Side-chain swaps in a minibinder against a DUF7718 domain-containing protein

The target is a DUF7718 domain-containing protein, or one domain of it: MVILVKWKKFSIPLTPTDLLDVKLKIESNKVEGFALNYRTKIEEIFYEVYRVDTAHGFLHEQRYWITPEPIPIPMMGKNLNDIFNFYLDQIKDNFERYKKYYLDRMKMG

The starting design is a 71-residue minibinder: FDSAADQMVLRIAAREMRGFTPEEIREAFRAPARKPMKDGGYGPNETLIDSDALRRAVLRELYGIDDPPSQ

Co-folded model of the target and the binder:
């Protein structure tokens, strides 16, 4: 069975060097899936710093300053609109701290 | 920004940029964030929202400003 899925992709610039890439699966005005991928530009190259998404049917995050491995996050019965907005706000409020952790990790080699 | 999904995109971006001045919005969208990376998108079921169109829509939504296309 082929299902037409509408994903919208866009980027929200947080600063001239910090981008939040957004991918949304929208159906009937509801978020049915998403990806949030914070990237920062270091020496002319964009690096992924933090990602949270619903790929493969479950919510997970990647904190690249620790490991590139996805870590599952329990949804606890919450709807995806609320989860999406929560993580969007978390990234907006914390991306500078995440960037600092990433840069500190790069210095350690 | 013709569909209900596009309006949701606009509302999200405008909400996140509420506190920016018009020039801060213009400057933020000038970043050379060319390349969608490994988010390499899935074929025909994906729509990439044009960054310049989003900038213009956000300025209109937050400030009523009609900026020209930036090319």

The site spans the target's strands and a neighboring helix. The binder's first helix lies across target Lys8, Phe10 and Ile12 and reaches the helical residues Phe84 to Lys92. Its second helix meets target Pro13 and Pro16, and a short binder strand pairs with the backbone of target Trp7 and Lys9.

All structures and outcomes here are computed, so experiments could tell a different story. Each mutant is compared with the parent sequence, meaning the best design so far. Swaps are always in the binder and carry forward only where stated.

1. Asp6 to Trp: predicted binding is greatly weakened relative to the parent sequence. Asp6, in the first helix, forms a salt bridge with target Lys8, while the mutant cannot be placed reliably on the target. Losing the charge pair and adding a bulky ring may both contribute.

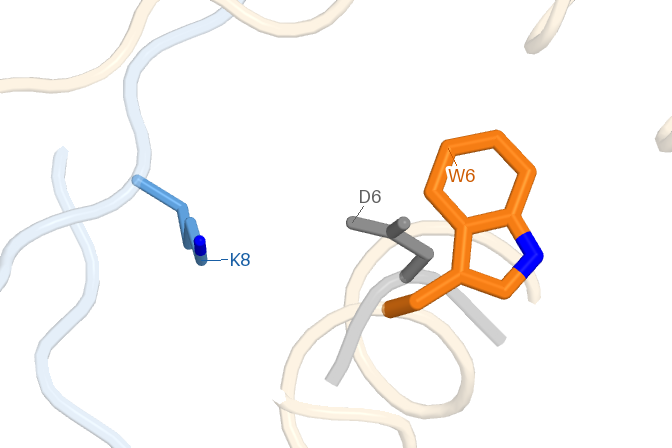
Asp6 to Trp beside target Lys8, with the old side chain in gray, the new one in orange and the target in blue. These views use one predicted model apiece and draw its polar contacts as dashes; the discussion ignores those that don't recur across predictions.

2. Val9 to Phe is predicted to be detrimental to binding. Val9 rests against target Lys8 and Phe10 from the first helix, and with Phe no dependable binding arrangement emerges. Both residues are hydrophobic, so the ring is probably too large for this space.

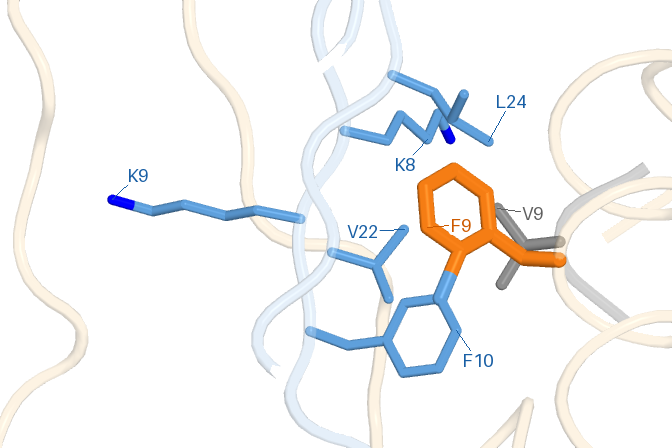
Val9 to Phe among target Lys8, Lys9, Phe10, Val22 and Leu24.

3. The Gly41 to Ala mutant is modelled to be about as good a binder as the parent sequence. This loop residue grazes target Lys9 before the swap and target His56 after it. Binder Glu16 also gains a salt bridge to target Lys92, with no evident benefit.

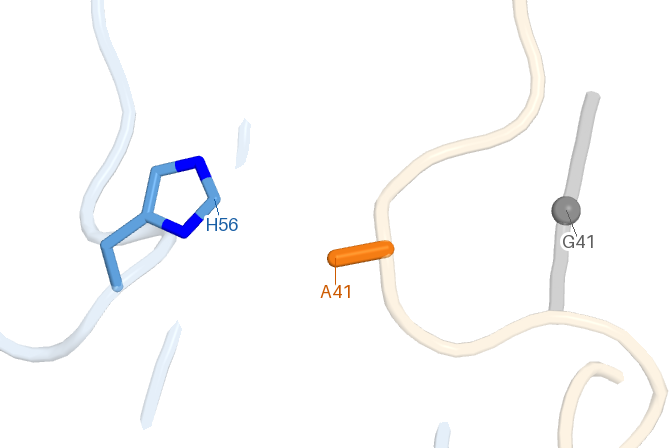
Gly41 to Ala near target His56, with the old binder laid onto the new pose.

4. With Ala33 to Lys and Asp39 to Glu, the computed complex seems about as tightly bound as before. Ala33 touches target Phe46 and Asp39 forms a salt bridge with target Arg51, but neither replacement holds a lasting contact. These loop interactions appear dispensable in this background.

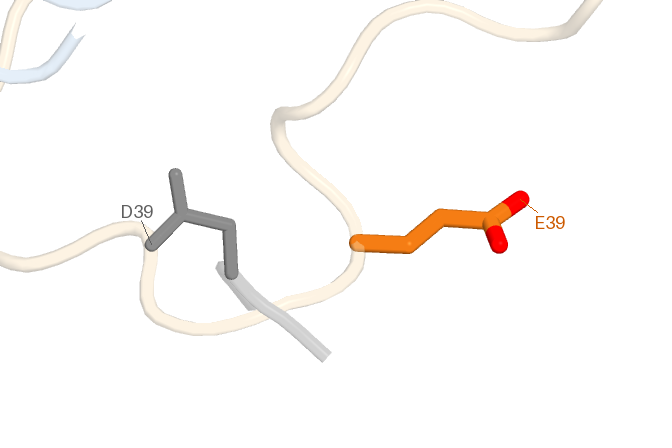
Asp39 to Glu, with the old binder overlaid on the new pose and no target residue close enough to draw.

5. Glu16 to Ala: predicted binding is greatly improved. Glu16, in the first helix, lies against target Ile12 and Leu88 and has a backbone hydrogen bond to target Lys92, but it also puts a negative charge near target Asp89. Ala retains just the Ile12 contact. Elsewhere, binder Ala5 leaves target Ile26, while binder Ile12 gains target Leu24 and Leu88, and binder Ala13 meets target Ile12. Removing the repulsion plausibly lets the helix settle onto this hydrophobic patch. This mutant becomes the parent sequence.

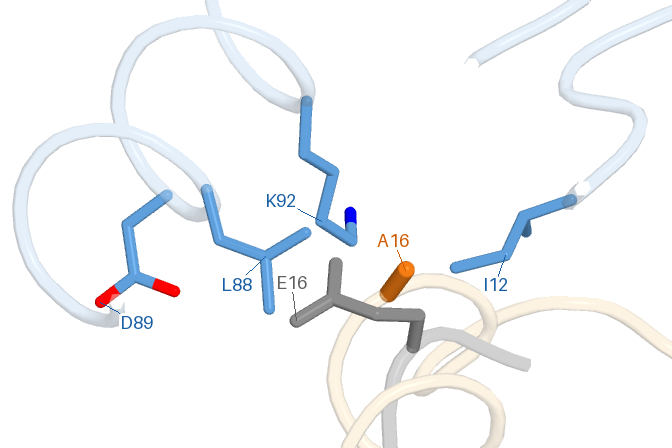
Glu16 to Ala with target Ile12, Leu88, Asp89 and Lys92.

6. Lys35 to Val is expected to be roughly neutral for binding. The loop lysine only brushes target Phe46, whereas Val sits against both Phe46 and Leu19. The hydrophobic match looks sensible, but makes little difference on its own.

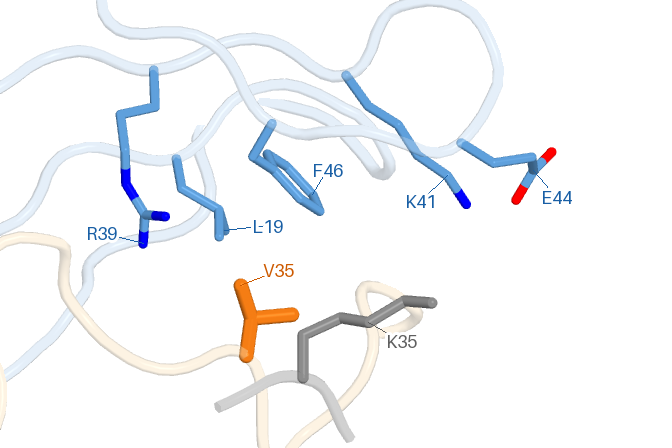
Lys35 to Val near target Leu19, Arg39 and Phe46.

7. The mutant combining Phe20 to Met with Lys35 to Val is predicted to be a better binder than the parent sequence. Loop residue Phe20 leans on target Leu14, while Met only skims target Pro13, Leu14 and Lys92. Val35 again meets target Phe46. Binder Met17 gains contact with target Pro13, and binder Ala16 gains a backbone hydrogen bond to target Lys92. Since Val35 alone is neutral, the gain probably comes from Met20 or the combination, perhaps because a flexible side chain lets its neighbors approach. Both swaps carry forward.

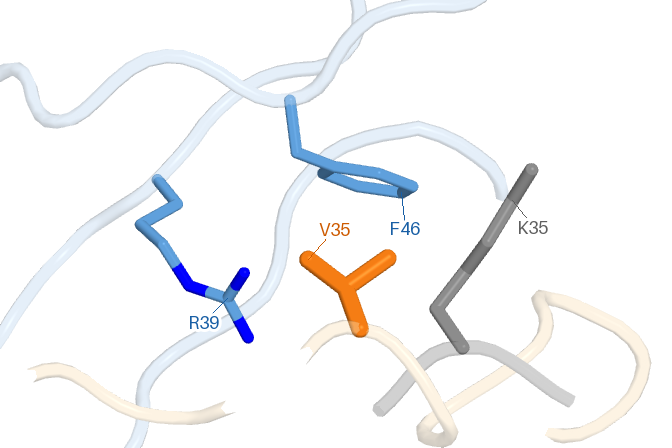
Lys35 to Val near target Arg39 and Phe46, with the old binder overlaid on the new pose.

8. With Val35 to Leu, the modelled complex seems about as tightly bound as the parent's. Either side chain rests on target Phe46, so the extra carbon appears to add little.

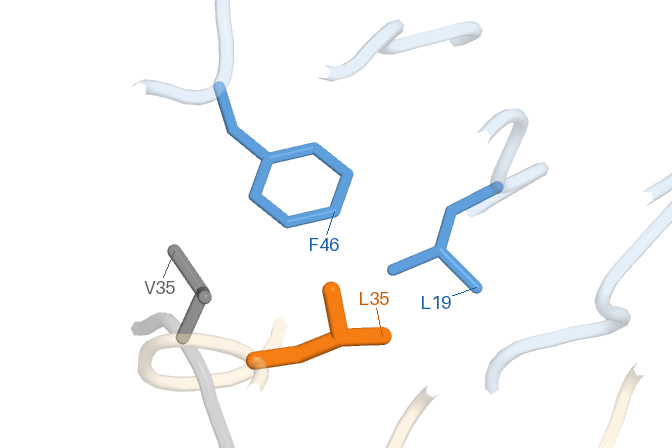
Val35 to Leu near target Leu19 and Phe46, with the old binder superimposed on the new pose.

9. Lys38 to Phe: predicted binding is essentially unchanged. The loop lysine lies against target Glu48, while the ring reaches target Asp21, Val22, Lys23, Ala35 and Asn37. Much of that surface is polar, which may be why a broader hydrophobic contact brings no advantage.

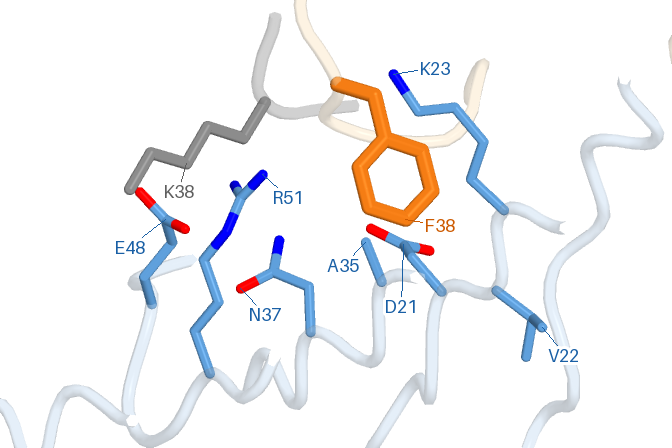
Lys38 to Phe among target Asp21, Val22, Lys23, Ala35, Asn37 and Glu48.

10. Leu54 to Lys is predicted to be highly detrimental to binding. Leu54 reaches from the third helix to target Phe10, and the mutant has no convincing placement on the target. A charge is probably costly in this hydrophobic spot, and could also disturb the binder's own fold.

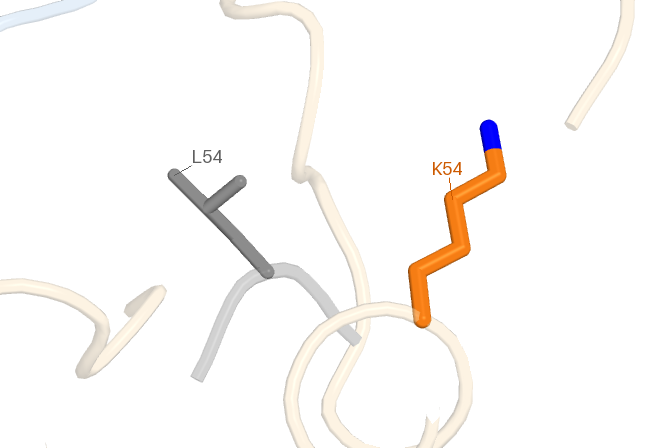
Leu54 to Lys, with the old binder overlaid on the new pose and no target residue near enough to show.

11. The Ala16 to Leu mutant is expected to bind about as well as the parent sequence. Leu keeps the contact with target Ile12 and the backbone hydrogen bond to target Lys92. It adds packing against target Leu88 and Lys92, while binder Arg15 loses its own contact with Leu88. A larger side chain evidently fits, suggesting that the trouble with Glu16 is charge more than size.

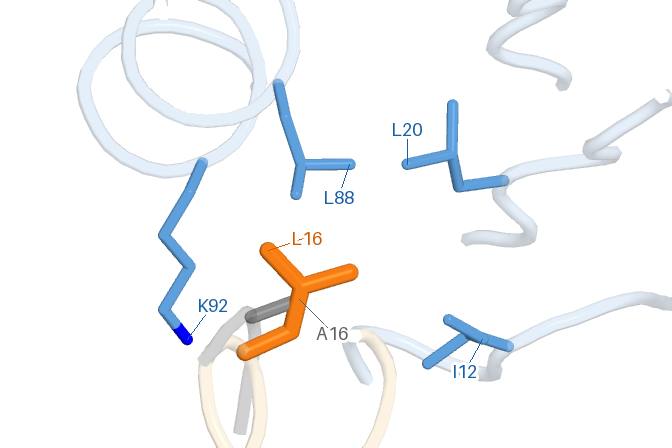
Ala16 to Leu with target Ile12, Leu20, Leu88 and Lys92.

12. With Ala16 to Asp and Ile49 to Asp, the computed complex seems far more loosely bound, and the binder shifts. Asp16 trades target Ile12 for Leu88 and keeps the backbone bond to Lys92. Ile49, just past the binder's strand, pairs with the backbone of target Lys9 and touches target Phe10, whereas Asp49 lies against target Trp7 and Lys8. Binder Val9 and Ile12 also lose Phe10. New contacts, including binder Met17 with target Phe10 and a backbone bond from binder Ala28 to target Ser11, apparently fail to compensate. Both swaps put an acid by hydrophobic surface, and neither can be blamed alone.

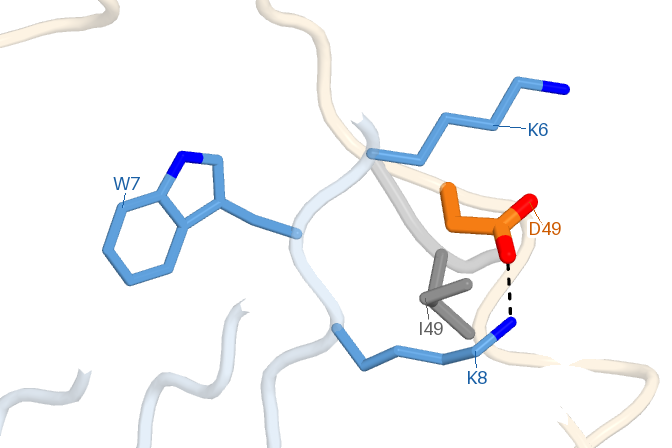
Ile49 to Asp near target Lys6, Trp7 and Lys8, with the old binder laid onto the new pose.

13. Phe29 to Ile: predicted binding is sharply weakened. Both residues touch target Pro13 from the second helix, so the contacts do not explain the drop. Aromatic rings often stack well on proline, which Ile may be unable to mimic.

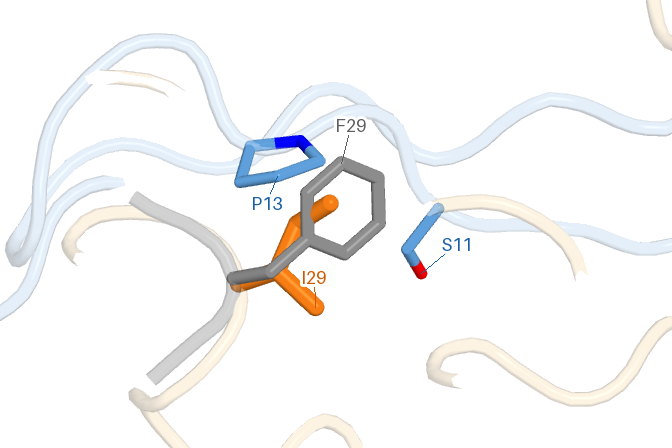
Phe29 to Ile beside target Ser11 and Pro13.

14. Gly43 to Phe is modelled as roughly neutral for binding. The loop glycine has no stable contact, and Phe finds target Trp7. However, binder Asn45 loses its backbone bond to Trp7, and binder Glu46 loses both its Trp7 contact and its salt bridge to target Lys23. The gain and losses may cancel.

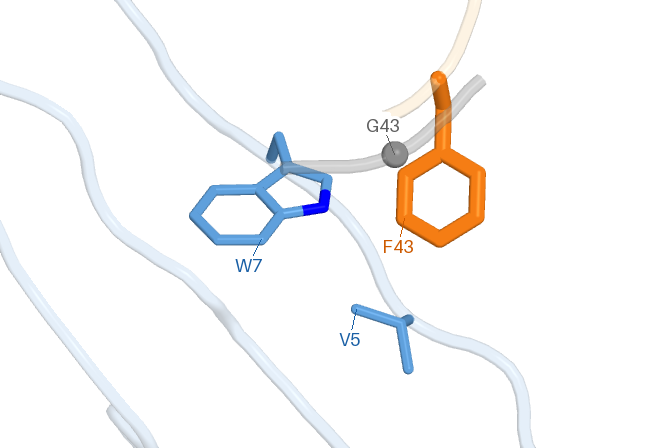
Gly43 to Phe near target Val5 and Trp7, with the old binder superimposed on the new pose.

15. The Glu27 to Asp mutant is predicted to be about as good a binder as the parent sequence. Either acid makes only glancing contact with target Pro16 from the second helix, so its length seems unimportant.

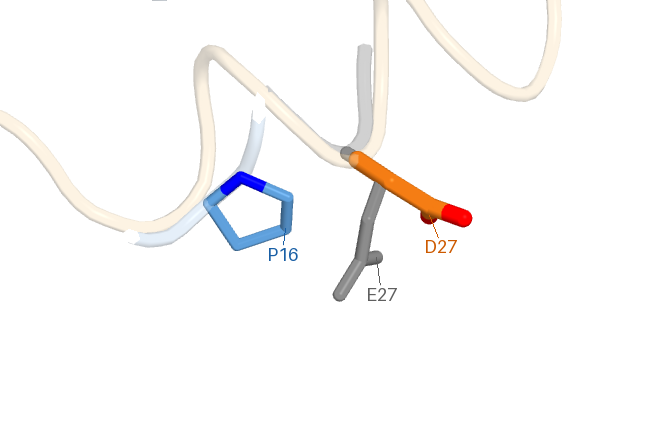
Glu27 to Asp beside target Pro16.

16. With Pro32 to Asn, the modelled complex seems much more tightly bound. Pro32, in the second helix, scarcely reaches target Leu19. Asn nestles against target Pro13 and Leu19 and hydrogen-bonds to the backbone of target Thr15 and Pro16. Binder Lys38 also gains a backbone hydrogen bond to target Asp21. Asparagine's amide can donate hydrogen bonds where proline cannot, a likely source of the gain. This swap is kept.

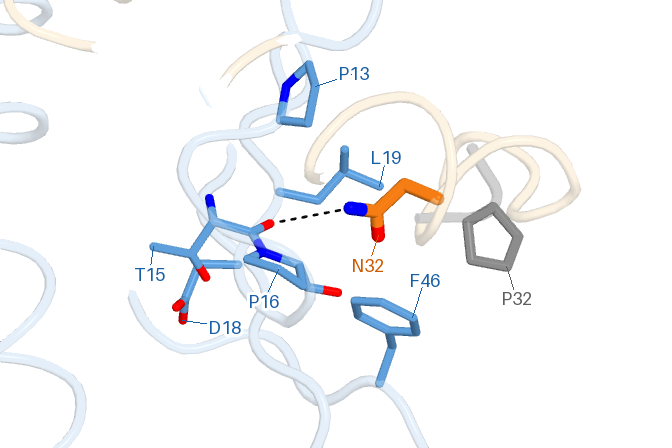
Pro32 to Asn among target Pro13, Thr15, Pro16 and Leu19.

The best design carries Glu16 to Ala, Phe20 to Met, Pro32 to Asn and Lys35 to Val. Its interface is modelled with confidence, and it is predicted to bind far better than the start.

Its sequence is: FDSAADQMVLRIAARAMRGMTPEEIREAFRANARVPMKDGGYGPNETLIDSDALRRAVLRELYGIDDPPSQ

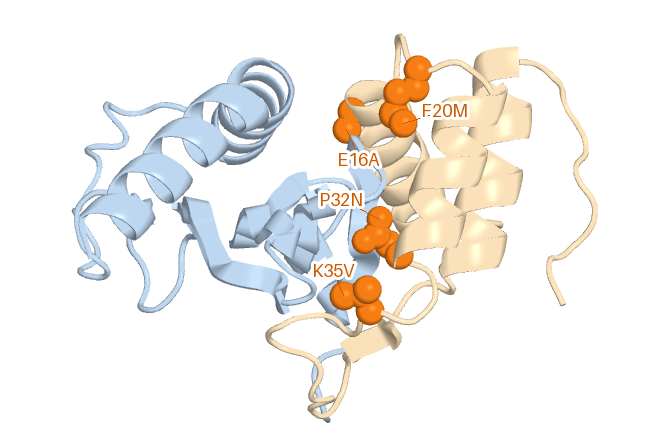
The whole final complex, with the target in pale blue, the binder in pale orange and side chains that differ from the start as orange spheres.

Against this target, the predictions favor hydrophobic cover for target Phe10, supplied by binder Val9, Ile12, Ile49 and Leu54, beside a strand paired with target Trp7 and Lys9. In the binder, they also favor Asp6 opposite target Lys8, an uncharged Ala or Leu at 16, aromatic Phe29 on target Pro13, and Asn32 bonded to the target backbone. Met20 is favored in the company of Val or Leu at 35, while binder positions 27, 33, 38, 39, 41 and 43 tolerate the swaps tried. The predictions argue against bulky rings at binder positions 6 and 9, losing the ring at 29, an acid near target Asp89, and charges in the hydrophobic cluster around target Phe10.